Editing a nanobody against a Streptomyces cytochrome P450

The target, a cytochrome P450 from Streptomyces (possibly one domain of it): MPTTDMPLAPMSPDAAISAFSYLRAVQADDVEADREFASGEPRMPELLVDVVERIVVPVTALPGPEAGEPCADTFALEALGRVFVTSLRSWAQAGPDTAEGVARAVIDFAAQFLTEDHEDVADTLRQLEAVGVGQALDAHPAPATRTRCA

The starting nanobody, numbered sequentially along its chain: QVQLVETGGGLVQAGGSLRLSCVASGGTGSIIAMGWFRQAPGKERDFVAGIRVIGGRTYYQDSVKGRFTISRDNAKNTVYLQMNSLKPEDTAVYYCKADRLGPDGSFGVGPVWGRGTLVTVSS

In silico complex, binder last:
């Protein structure tokens, strides 16, 4: 089968780590780290959109554990998430100078949808990073001759 | 792949307590929610309690609120269900469930279920 039917290419672990390092720097208002990451990765706005599309939106739209299967609410959240991704992608295309604005939008989204009252969004970002790196590592397993998948 | 193993089931008198454990192993980094369901003979599998990995929000079926507590130990990839004030109607096979994020950012590759552990509450 041709691969033209694949919905999305998974993020590499390095790309995921880079994007989350930047999100943490922006969330912490670490101006020097923010500047360093932005200058070191001109595609940072694109990487941030990838994080939203592959990690943040699916985590947000996951059916509540009580549902067990996707339902109308899941479908609606996924559709709203696609609109968010489309809007961020359009913004990101304006160039690398959009990185901080896109990052703050991602942080605000995580604060509103994924962070409980009185919780620190920094903890949410660390949890999202763990899941996202896990996703990336699952998609890019260590090379091995004739080894079993974990 | 992710595997789930439940322990802690058994026979207990009404009013008693049990603590169920579910240990996840394999590629557990993609797990984004875990929970407990139960199935009494002749009935559908029914939600009991759940916990999200991101944010730690917990969810409970109304009939178990105040009696059951779900918690998670990230370091051990383990979710627990503390069941207090047990009633005969809590008798069921209890299943652990894990929801996963797929490598392509989809809702994933479907949930993973454990083999179940039997809880019997006698009057």
């Amino acid at each position: 089968m041709p691969t033209t039917d694949m919905p999305l290419a998974p993020m590499s672990p390095d790309a995921a780590i880079s994007a989350f390092s930047y999100l943490r720097a922006v969330q912490a208002d670490d101006v020097e780290a923010d500047r360093e990451f932005a200058s070191g990765e001109p595609r940072m706005p694109e990487l941030l959109v990838d994080v939203v599309e592959r990690i943040v939106v699916p985590v947000t739209a996951l059916p509540g554990p009580e549902a067990g299967e996707p339902c109308a609410d899941t479908f609606a959240l996924e559709a709203l998430g696609r609109v968010f991704v489309t809007s961020l992608r359009s913004w990101a295309q304006a160039g690398p100078d959009t990185a901080e604005g896109v990052a703050r939008a991602v942080i605000d989204f995580a604060a509103q949808f994924l962070t409980e009252d009185h919780e620190d969004v920094a903890d949410t970002l660390r949890q999202l990073e763990a899941v996202g790196v896990g996703q990336a590592l699952d998609a890019h397993p260590a090379p091995a001759t004739r080894t079993r998948c974990a | 792949q992710v595997q789930l193993v439940e322990t802690g089931g058994g026979l207990v008198q009404a009013g008693g307590s049990l603590r169920l454990s579910c240990v996840a192993s394999g590629g557990t980094g993609s797990i984004i929610a875990m929970g407990w369901f139960r199935q009494a003979p002749g009935k559908e599998r029914d939600f009991v309690a759940g916990i999200r990995v991101i944010g730690g929000r917990t969810y409970y079926q109304d009939s178990v609120k105040g009696r059951f507590t779900i918690s998670r130990d990230n370091a051990k990839n383990t979710v627990y269900l503390q069941m207090n004030s047990l009633k005969p109607e809590d008798t069921a096979v209890y299943y652990c469930k894990a929801d996963r994020l797929g490598p392509d950012g989809s809702f994933g590759v479907g949930p993973v279920w454990g083999r179940g552990t039997l809880v019997t509450v006698s009057s």

All structures and binding outcomes described here were computed by a prediction model rather than measured.

1. The first candidate was G55N+G105I. In the binder's CDR2, G55 made a backbone hydrogen bond to target Q127, while G105 in CDR3 grazed target R54, P58 and Q135. Predicted binding improved, and this became the working design. N55 only brushed target L114 and E119, and I105 found no lasting partner. The binder shifted, bringing its S30, I32 and F107 against target Q135, V59 and V57 respectively, while other contacts, including the hydrogen bond from S30 to target D138, lapsed. The benefit may have come from this reseating and could not be assigned to either edit.

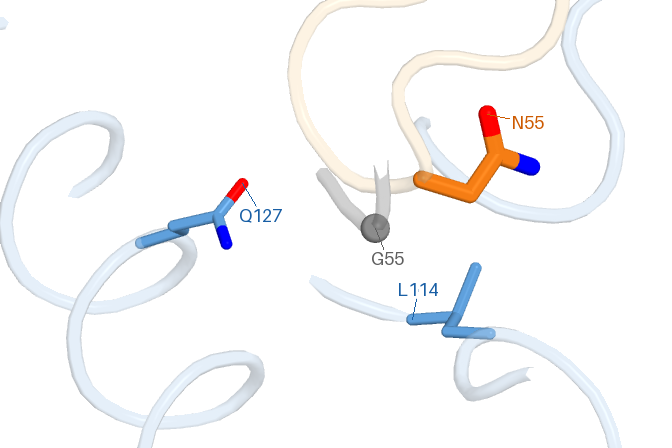
G55N near target L114 and Q127, with the old side chain gray, the new one orange and target residues blue. The close-ups each come from a single predicted structure, whose polar contacts are dashed; some don't hold up in repeat predictions, and the text doesn't count them.

2. D99G+P103Y altered CDR3, where D99 had no consistent contact and P103 rested on target P10. Predicted binding was essentially unchanged, and the working design was kept. G99 remained out of contact and Y103 lay against the same P10, so one ring may simply have substituted for another. Binder Y59 gained target P63, while binder F107 left target V57 and R82.

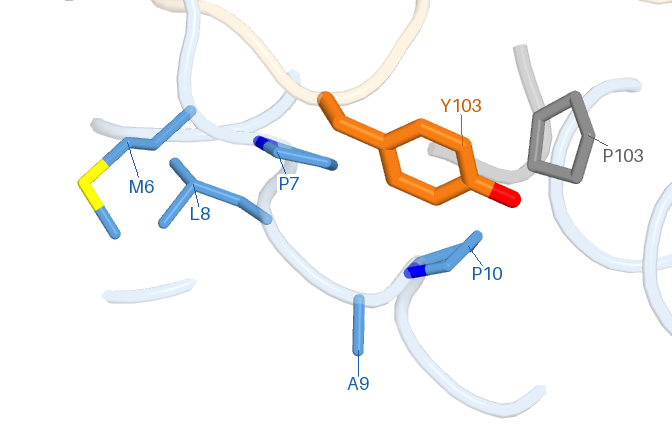
P103Y beside target residues M6 to P10, with the old binder overlaid on the new pose.

3. R52L+P103V replaced the CDR2 arginine lying against target L62, along with the proline on target P10. This candidate came out far behind in the prediction, with no reliable placement on the target. Leucine is hydrophobic but lacks arginine's reach and hydrogen-bonding tip, and valine loosens the backbone constraint of proline. Either could have mattered.

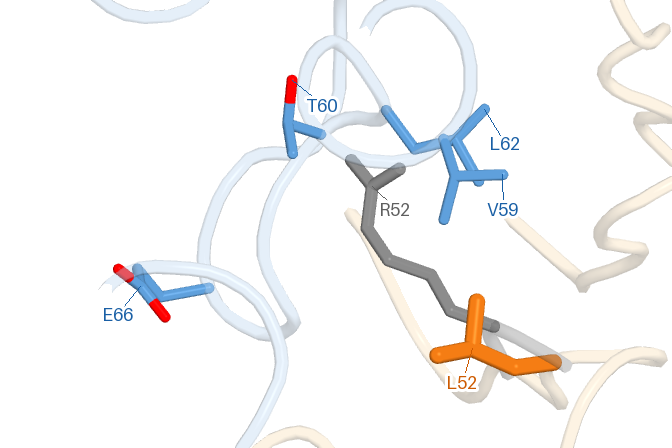
R52L with target V59, T60, L62 and E66.

4. G29L added a side chain in CDR1, where the glycine backbone hydrogen-bonded to target D138. The edit was expected to hurt greatly, and the complex could not be modelled with confidence. Leucine may have crowded the target helix bearing D138, or disfavored a backbone shape that glycine adopts easily.

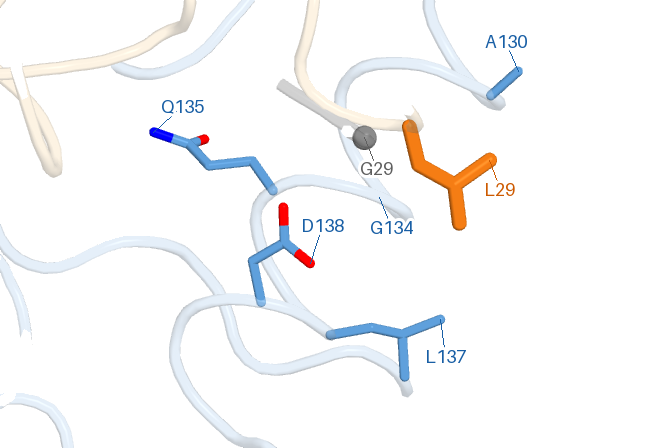
G29L alongside target G134, Q135, L137 and D138.

5. In T28Y+K97F, the CDR1 threonine had skimmed target D138, and the CDR3 lysine had no regular partner. The candidate was a poorer predicted binder and was set aside. Y28 made no persistent contact, but F97 met target P63. The binder moved, placing I105 on target P58 while S30 lost target Q135 and framework F47 lost target P65. The new contacts apparently did not repay the rearrangement.

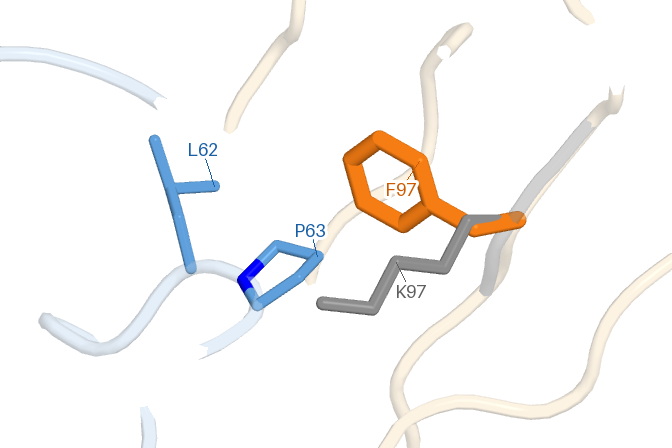
K97F near target L62 and P63, with the old binder superimposed on the new pose.

6. R57K+S106D changed a CDR2 arginine that formed a salt bridge with target E116 and a CDR3 serine lightly touching target E53 and P58. Predicted binding was sharply reduced, and no dependable pose emerged. Lysine keeps the positive charge but has less reach and fewer hydrogen-bond donors, while aspartate could have been repelled by target E53. The pair did not separate these explanations.

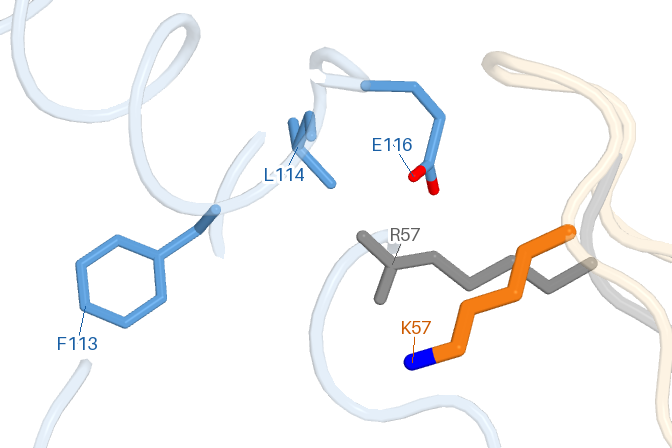
R57K with target F113, L114 and E116.

7. Next came I54R+D104E. I54 in CDR2 nestled among target V59, L114, Q127 and L128, whereas D104 in CDR3 just reached target P7. The candidate was a much poorer predicted binder, and its position on the target was uncertain. Forcing a long, charged side chain into a largely hydrophobic patch was a plausible cause, although D104E may have contributed.

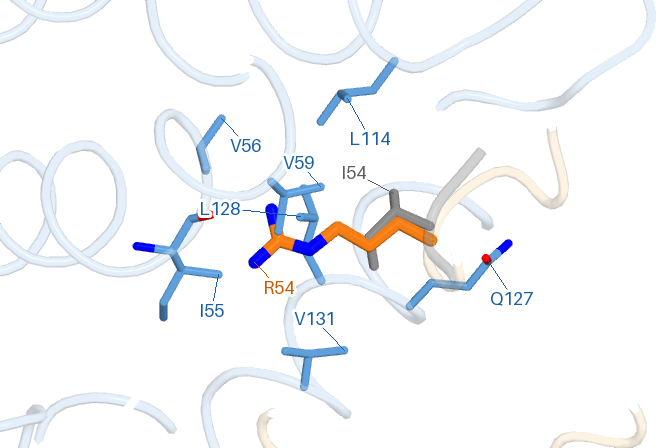
I54R among target V59, L114, Q127, L128 and V131, with the variant overlaid on the earlier design's pose.

8. R52Y+D104A exchanged the arginine against target L62 and the aspartate at the fringe of target P7. The pair was expected to hurt severely, and it yielded no trustworthy complex. A rigid aromatic ring may have fitted poorly where a flexible, charged chain had been, but the loss of D104 offered a competing explanation.

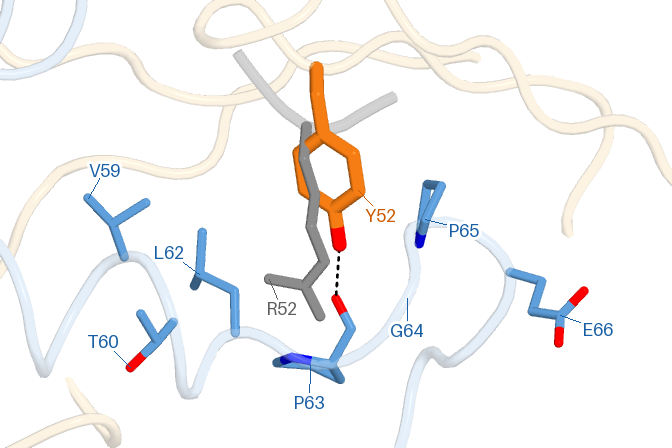
R52Y beside target V59, T60 and residues L62 to E66.

9. D104Q was made alone, at the CDR3 position that glanced off target P7. It came out behind in the prediction. Q104 had no stable contact, and binder F107 parted from target R82. These changes explained little, since candidate 2 lost that R82 contact without penalty. Glutamate, alanine and glutamine had all appeared here in poorer candidates, so aspartate perhaps helped shape the loop.

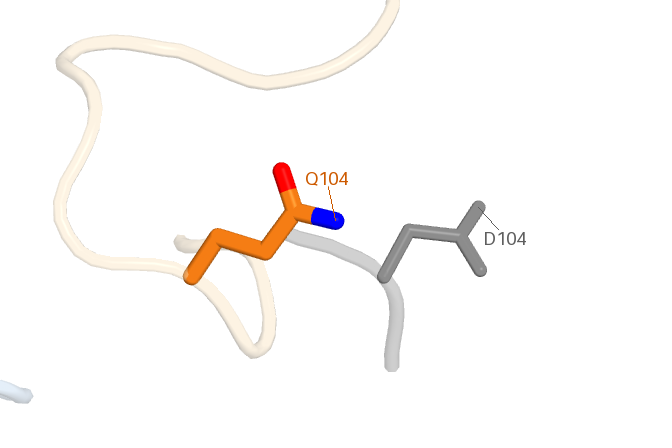
D104Q with the old binder overlaid on the new pose and no target residue near enough to draw.

10. R52L+K97M again took the arginine away from target L62, this time alongside a CDR3 lysine with no settled contact. Predicted binding fell steeply, leaving no credible pose. R52L had now fared badly with different partners, which strengthened the suspicion that the arginine mattered.

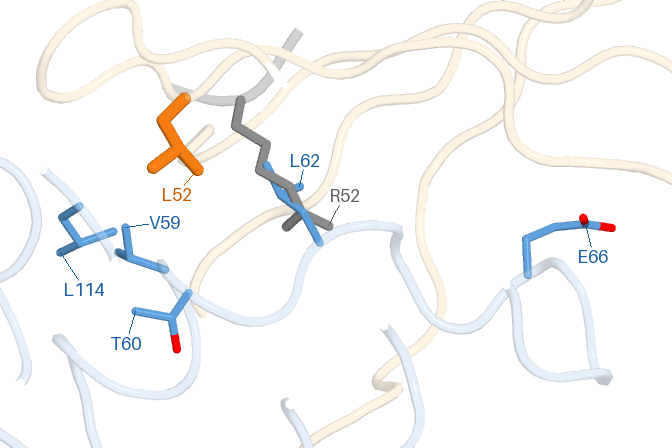
R52L with target V59, T60, L62, E66 and L114.

11. R52P+P103V revisited the binder residues that contacted target L62 and P10. The candidate finished far behind in the prediction, and its binding mode was unresolved. Proline could have distorted CDR2, but the feature shared with the leucine and tyrosine variants was loss of arginine's long, charged side chain. That explanation remained an inference, because position 52 was never edited alone.

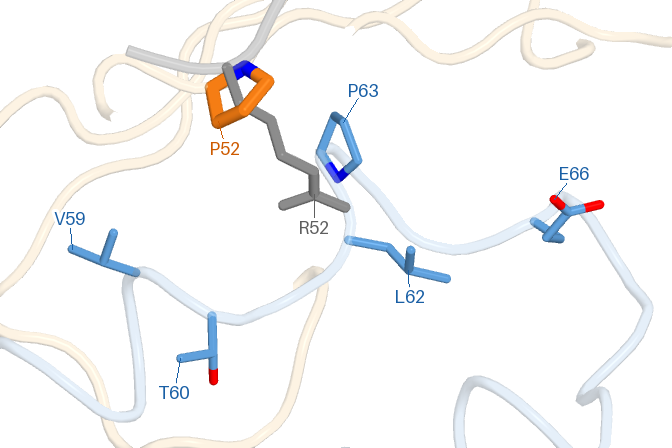
R52P near target V59, T60, L62, P63 and E66.

12. Y59W+P111R changed a CDR2 tyrosine resting on target E66 and a CDR3 proline with no sustained contact. The candidate came out ahead in the prediction and became the working design. W59 covered target L62 and P63, while R111 lay along target E66 and formed a salt bridge with it. Binder R52 also gained a hydrogen bond to the backbone of target L114, and binder V109 reached target P58. The pair seemed to sort the chemistry well, putting a broad ring on the nonpolar loop and a positive charge at the glutamate.

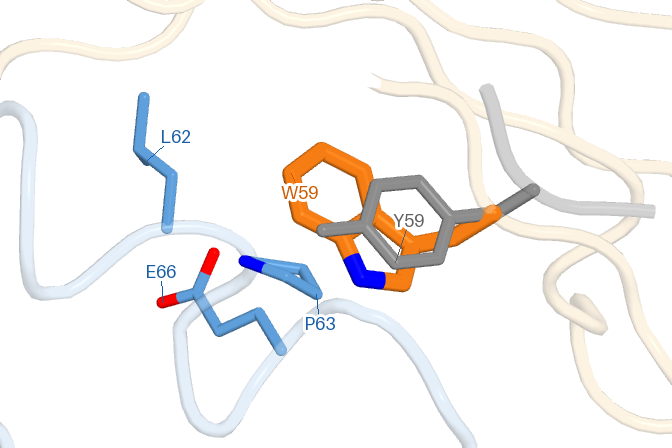
Y59W with target L62, P63 and E66.

13. N55S+F107M was built on this working design, in which N55 of CDR2 hydrogen-bonded to target E119, T124, Q127 and the backbone of L114. F107 of CDR3 lay against target V57 and R82. Predicted binding was greatly reduced. S55 merely grazed target L114 and E116, M107 held no contact, and binder R52 lost its bond to L114. New polar contacts from binder S30 and R100 to target D138, and from binder G102 to target Q135, evidently did not compensate. Serine was probably too short to span the asparagine's network, and methionine lacked the flat ring, but their effects were not separated.

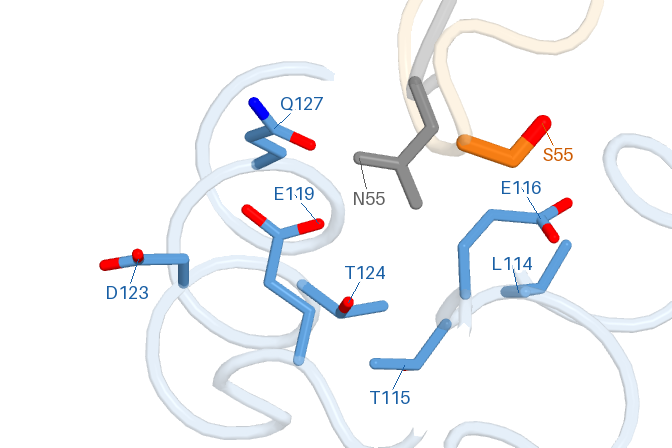
N55S among target L114, E116, E119, T124 and Q127.

14. T28P+F107Y altered the CDR1 threonine at the edge of target D138 and the phenylalanine on target V57 and R82. This was a far poorer predicted binder. P28 still skimmed D138, while Y107 only brushed target E53, V57 and P58. Binder I105 gained target L8, and binder R111 bonded to the backbone of target G68. Like methionine, tyrosine did not reproduce the phenylalanine's packing, perhaps because its hydroxyl was hard to accommodate. A stiffened CDR1 could also have been responsible.

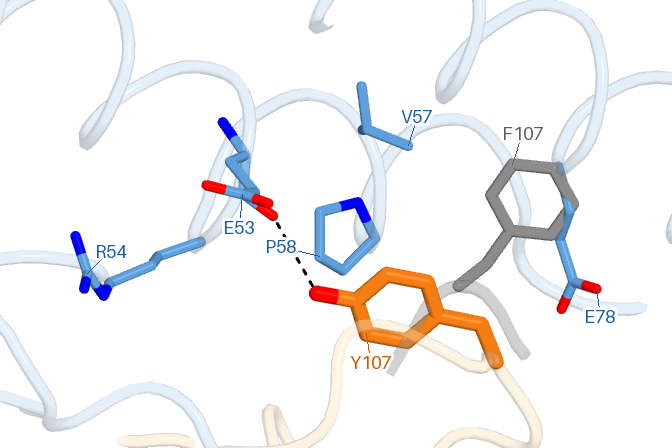
F107Y near target E53, R54, V57, P58 and E78, with the old binder superimposed on the new pose.

15. W59Y+L101G restored tyrosine where tryptophan covered target L62 and P63, and removed the CDR3 leucine seated among target I55, P58, V131 and Q135. The edits were expected to hurt and were not kept. Y59 moved to target P65, and G101 retained only faint contact with P58 and Q135. Binder P103 gained target L8, but binder R52 and V109 lost target L114 and P58. Both edits gave up nonpolar surface, which probably accounted for the decline.

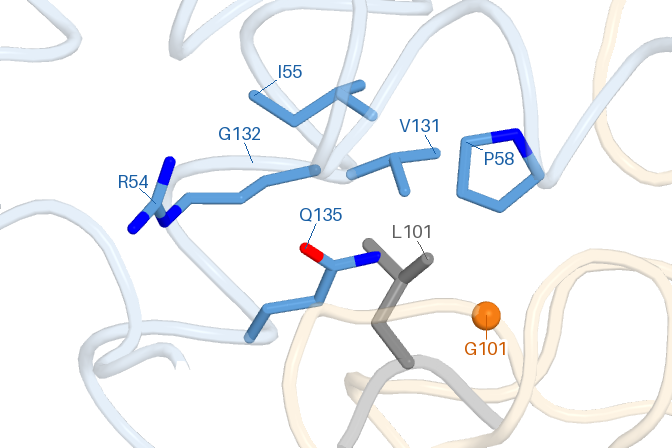
L101G with target I55, P58, V131 and Q135.

16. R111P reversed only the CDR3 edit that supplied the salt bridge to target E66. Predicted binding was reduced. P111 made no lasting contact, and the links from binder R52 to target L114 and from binder V109 to target P58 also disappeared. This isolated a contribution from R111, whose charge pairing may have steadied the wider interface. The separate value of W59 remained unknown.

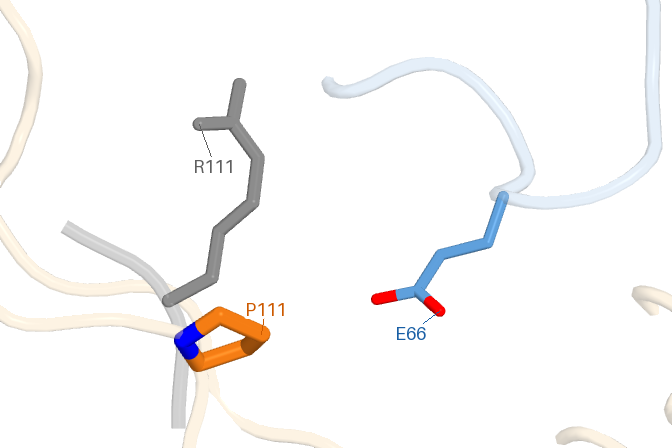
R111P beside target E66.

17. L101M made a conservative exchange at the leucine contacting target I55, P58, V131 and Q135. It came out behind in the prediction. M101 kept the other partners but missed I55. Binder A33 and F47 gained target P63 and G64, while binder I32, R52 and V109 lost contacts with target L62, L114 and P58 respectively. Neither methionine nor glycine reached I55, suggesting that leucine's branched shape fitted this site particularly well.

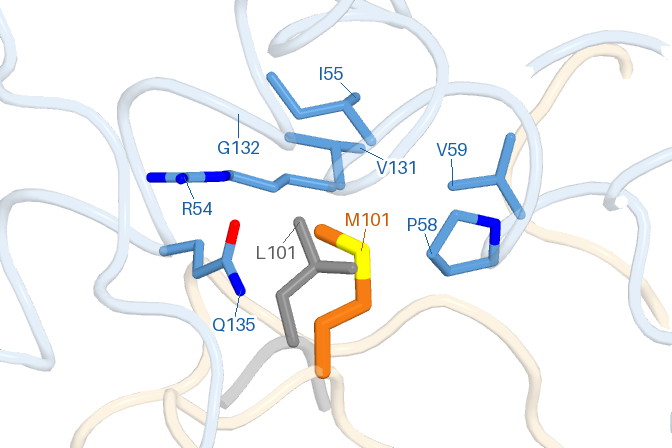
L101M with target I55, P58, V59, V131 and Q135.

18. A33F enlarged a CDR1 alanine that scarcely reached target L62. Predicted binding improved greatly, and the edit was carried forward. F33 lay against both L62 and P63 of the target, probably filling space that alanine had left open. Binder S30 regained its hydrogen bond to target D138, and binder K97 formed a salt bridge with target E66. These gains apparently outweighed the approach of binder D99 to the like-charged E66 and the loss of binder V109's contact with target P58.

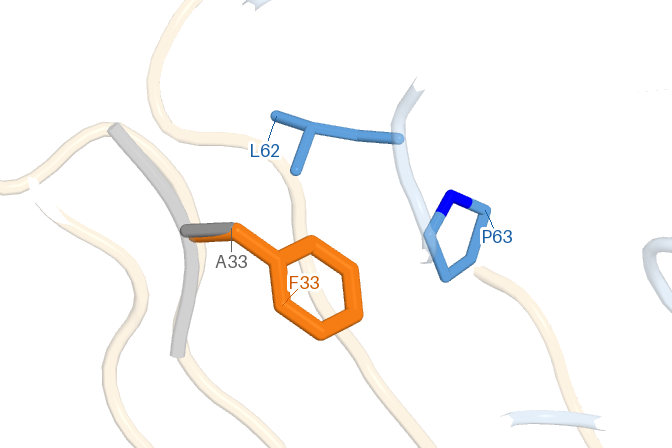
A33F with target L62 and P63.

The best design overall was candidate 18, carrying A33F+G55N+Y59W+G105I+P111R. It was a far better predicted binder than the starting nanobody, with a confidently modelled interface.

Its sequence: QVQLVETGGGLVQAGGSLRLSCVASGGTGSIIFMGWFRQAPGKERDFVAGIRVINGRTWYQDSVKGRFTISRDNAKNTVYLQMNSLKPEDTAVYYCKADRLGPDISFGVGRVWGRGTLVTVSS

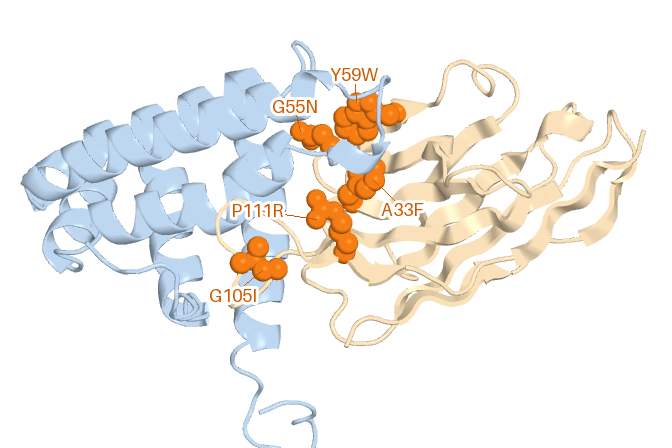
The whole final complex, with the target pale blue, the binder pale orange and side chains that differ from the start as orange spheres.

Against this target, the predictions favored nonpolar coverage of the L62 and P63 loop and the neighboring helices. The clearest case was phenylalanine at binder position 33, flanked on that loop by binder I32 and W59. Branched hydrophobic side chains suited binder position 101, against target I55, P58, V131 and Q135, and probably position 54, against target V59, L128 and V131. On evidence from paired edits only, phenylalanine appeared preferable at binder position 107, beside target V57, R82 and V85.

Around this core, the predictions favored well-placed polar groups. Target E66 was best met by positive charge, supplied by binder R111 and joined by K97. Binder N55 bonded to target E119, T124, Q127 and the L114 backbone, which binder R52 also reached, while binder S30 and S106 bonded to target D138 and E53.

The single edits argued against bulk at binder G29, methionine at 101, glutamine at 104 and giving up arginine at 111. Less directly, the paired edits argued against replacing binder R52 or R57, shortening N55, burying a charge at 54 or placing an acid at 106 beside target E53. Similar chemistry was no guarantee of a similar prediction, since even conservative exchanges could lose the fit.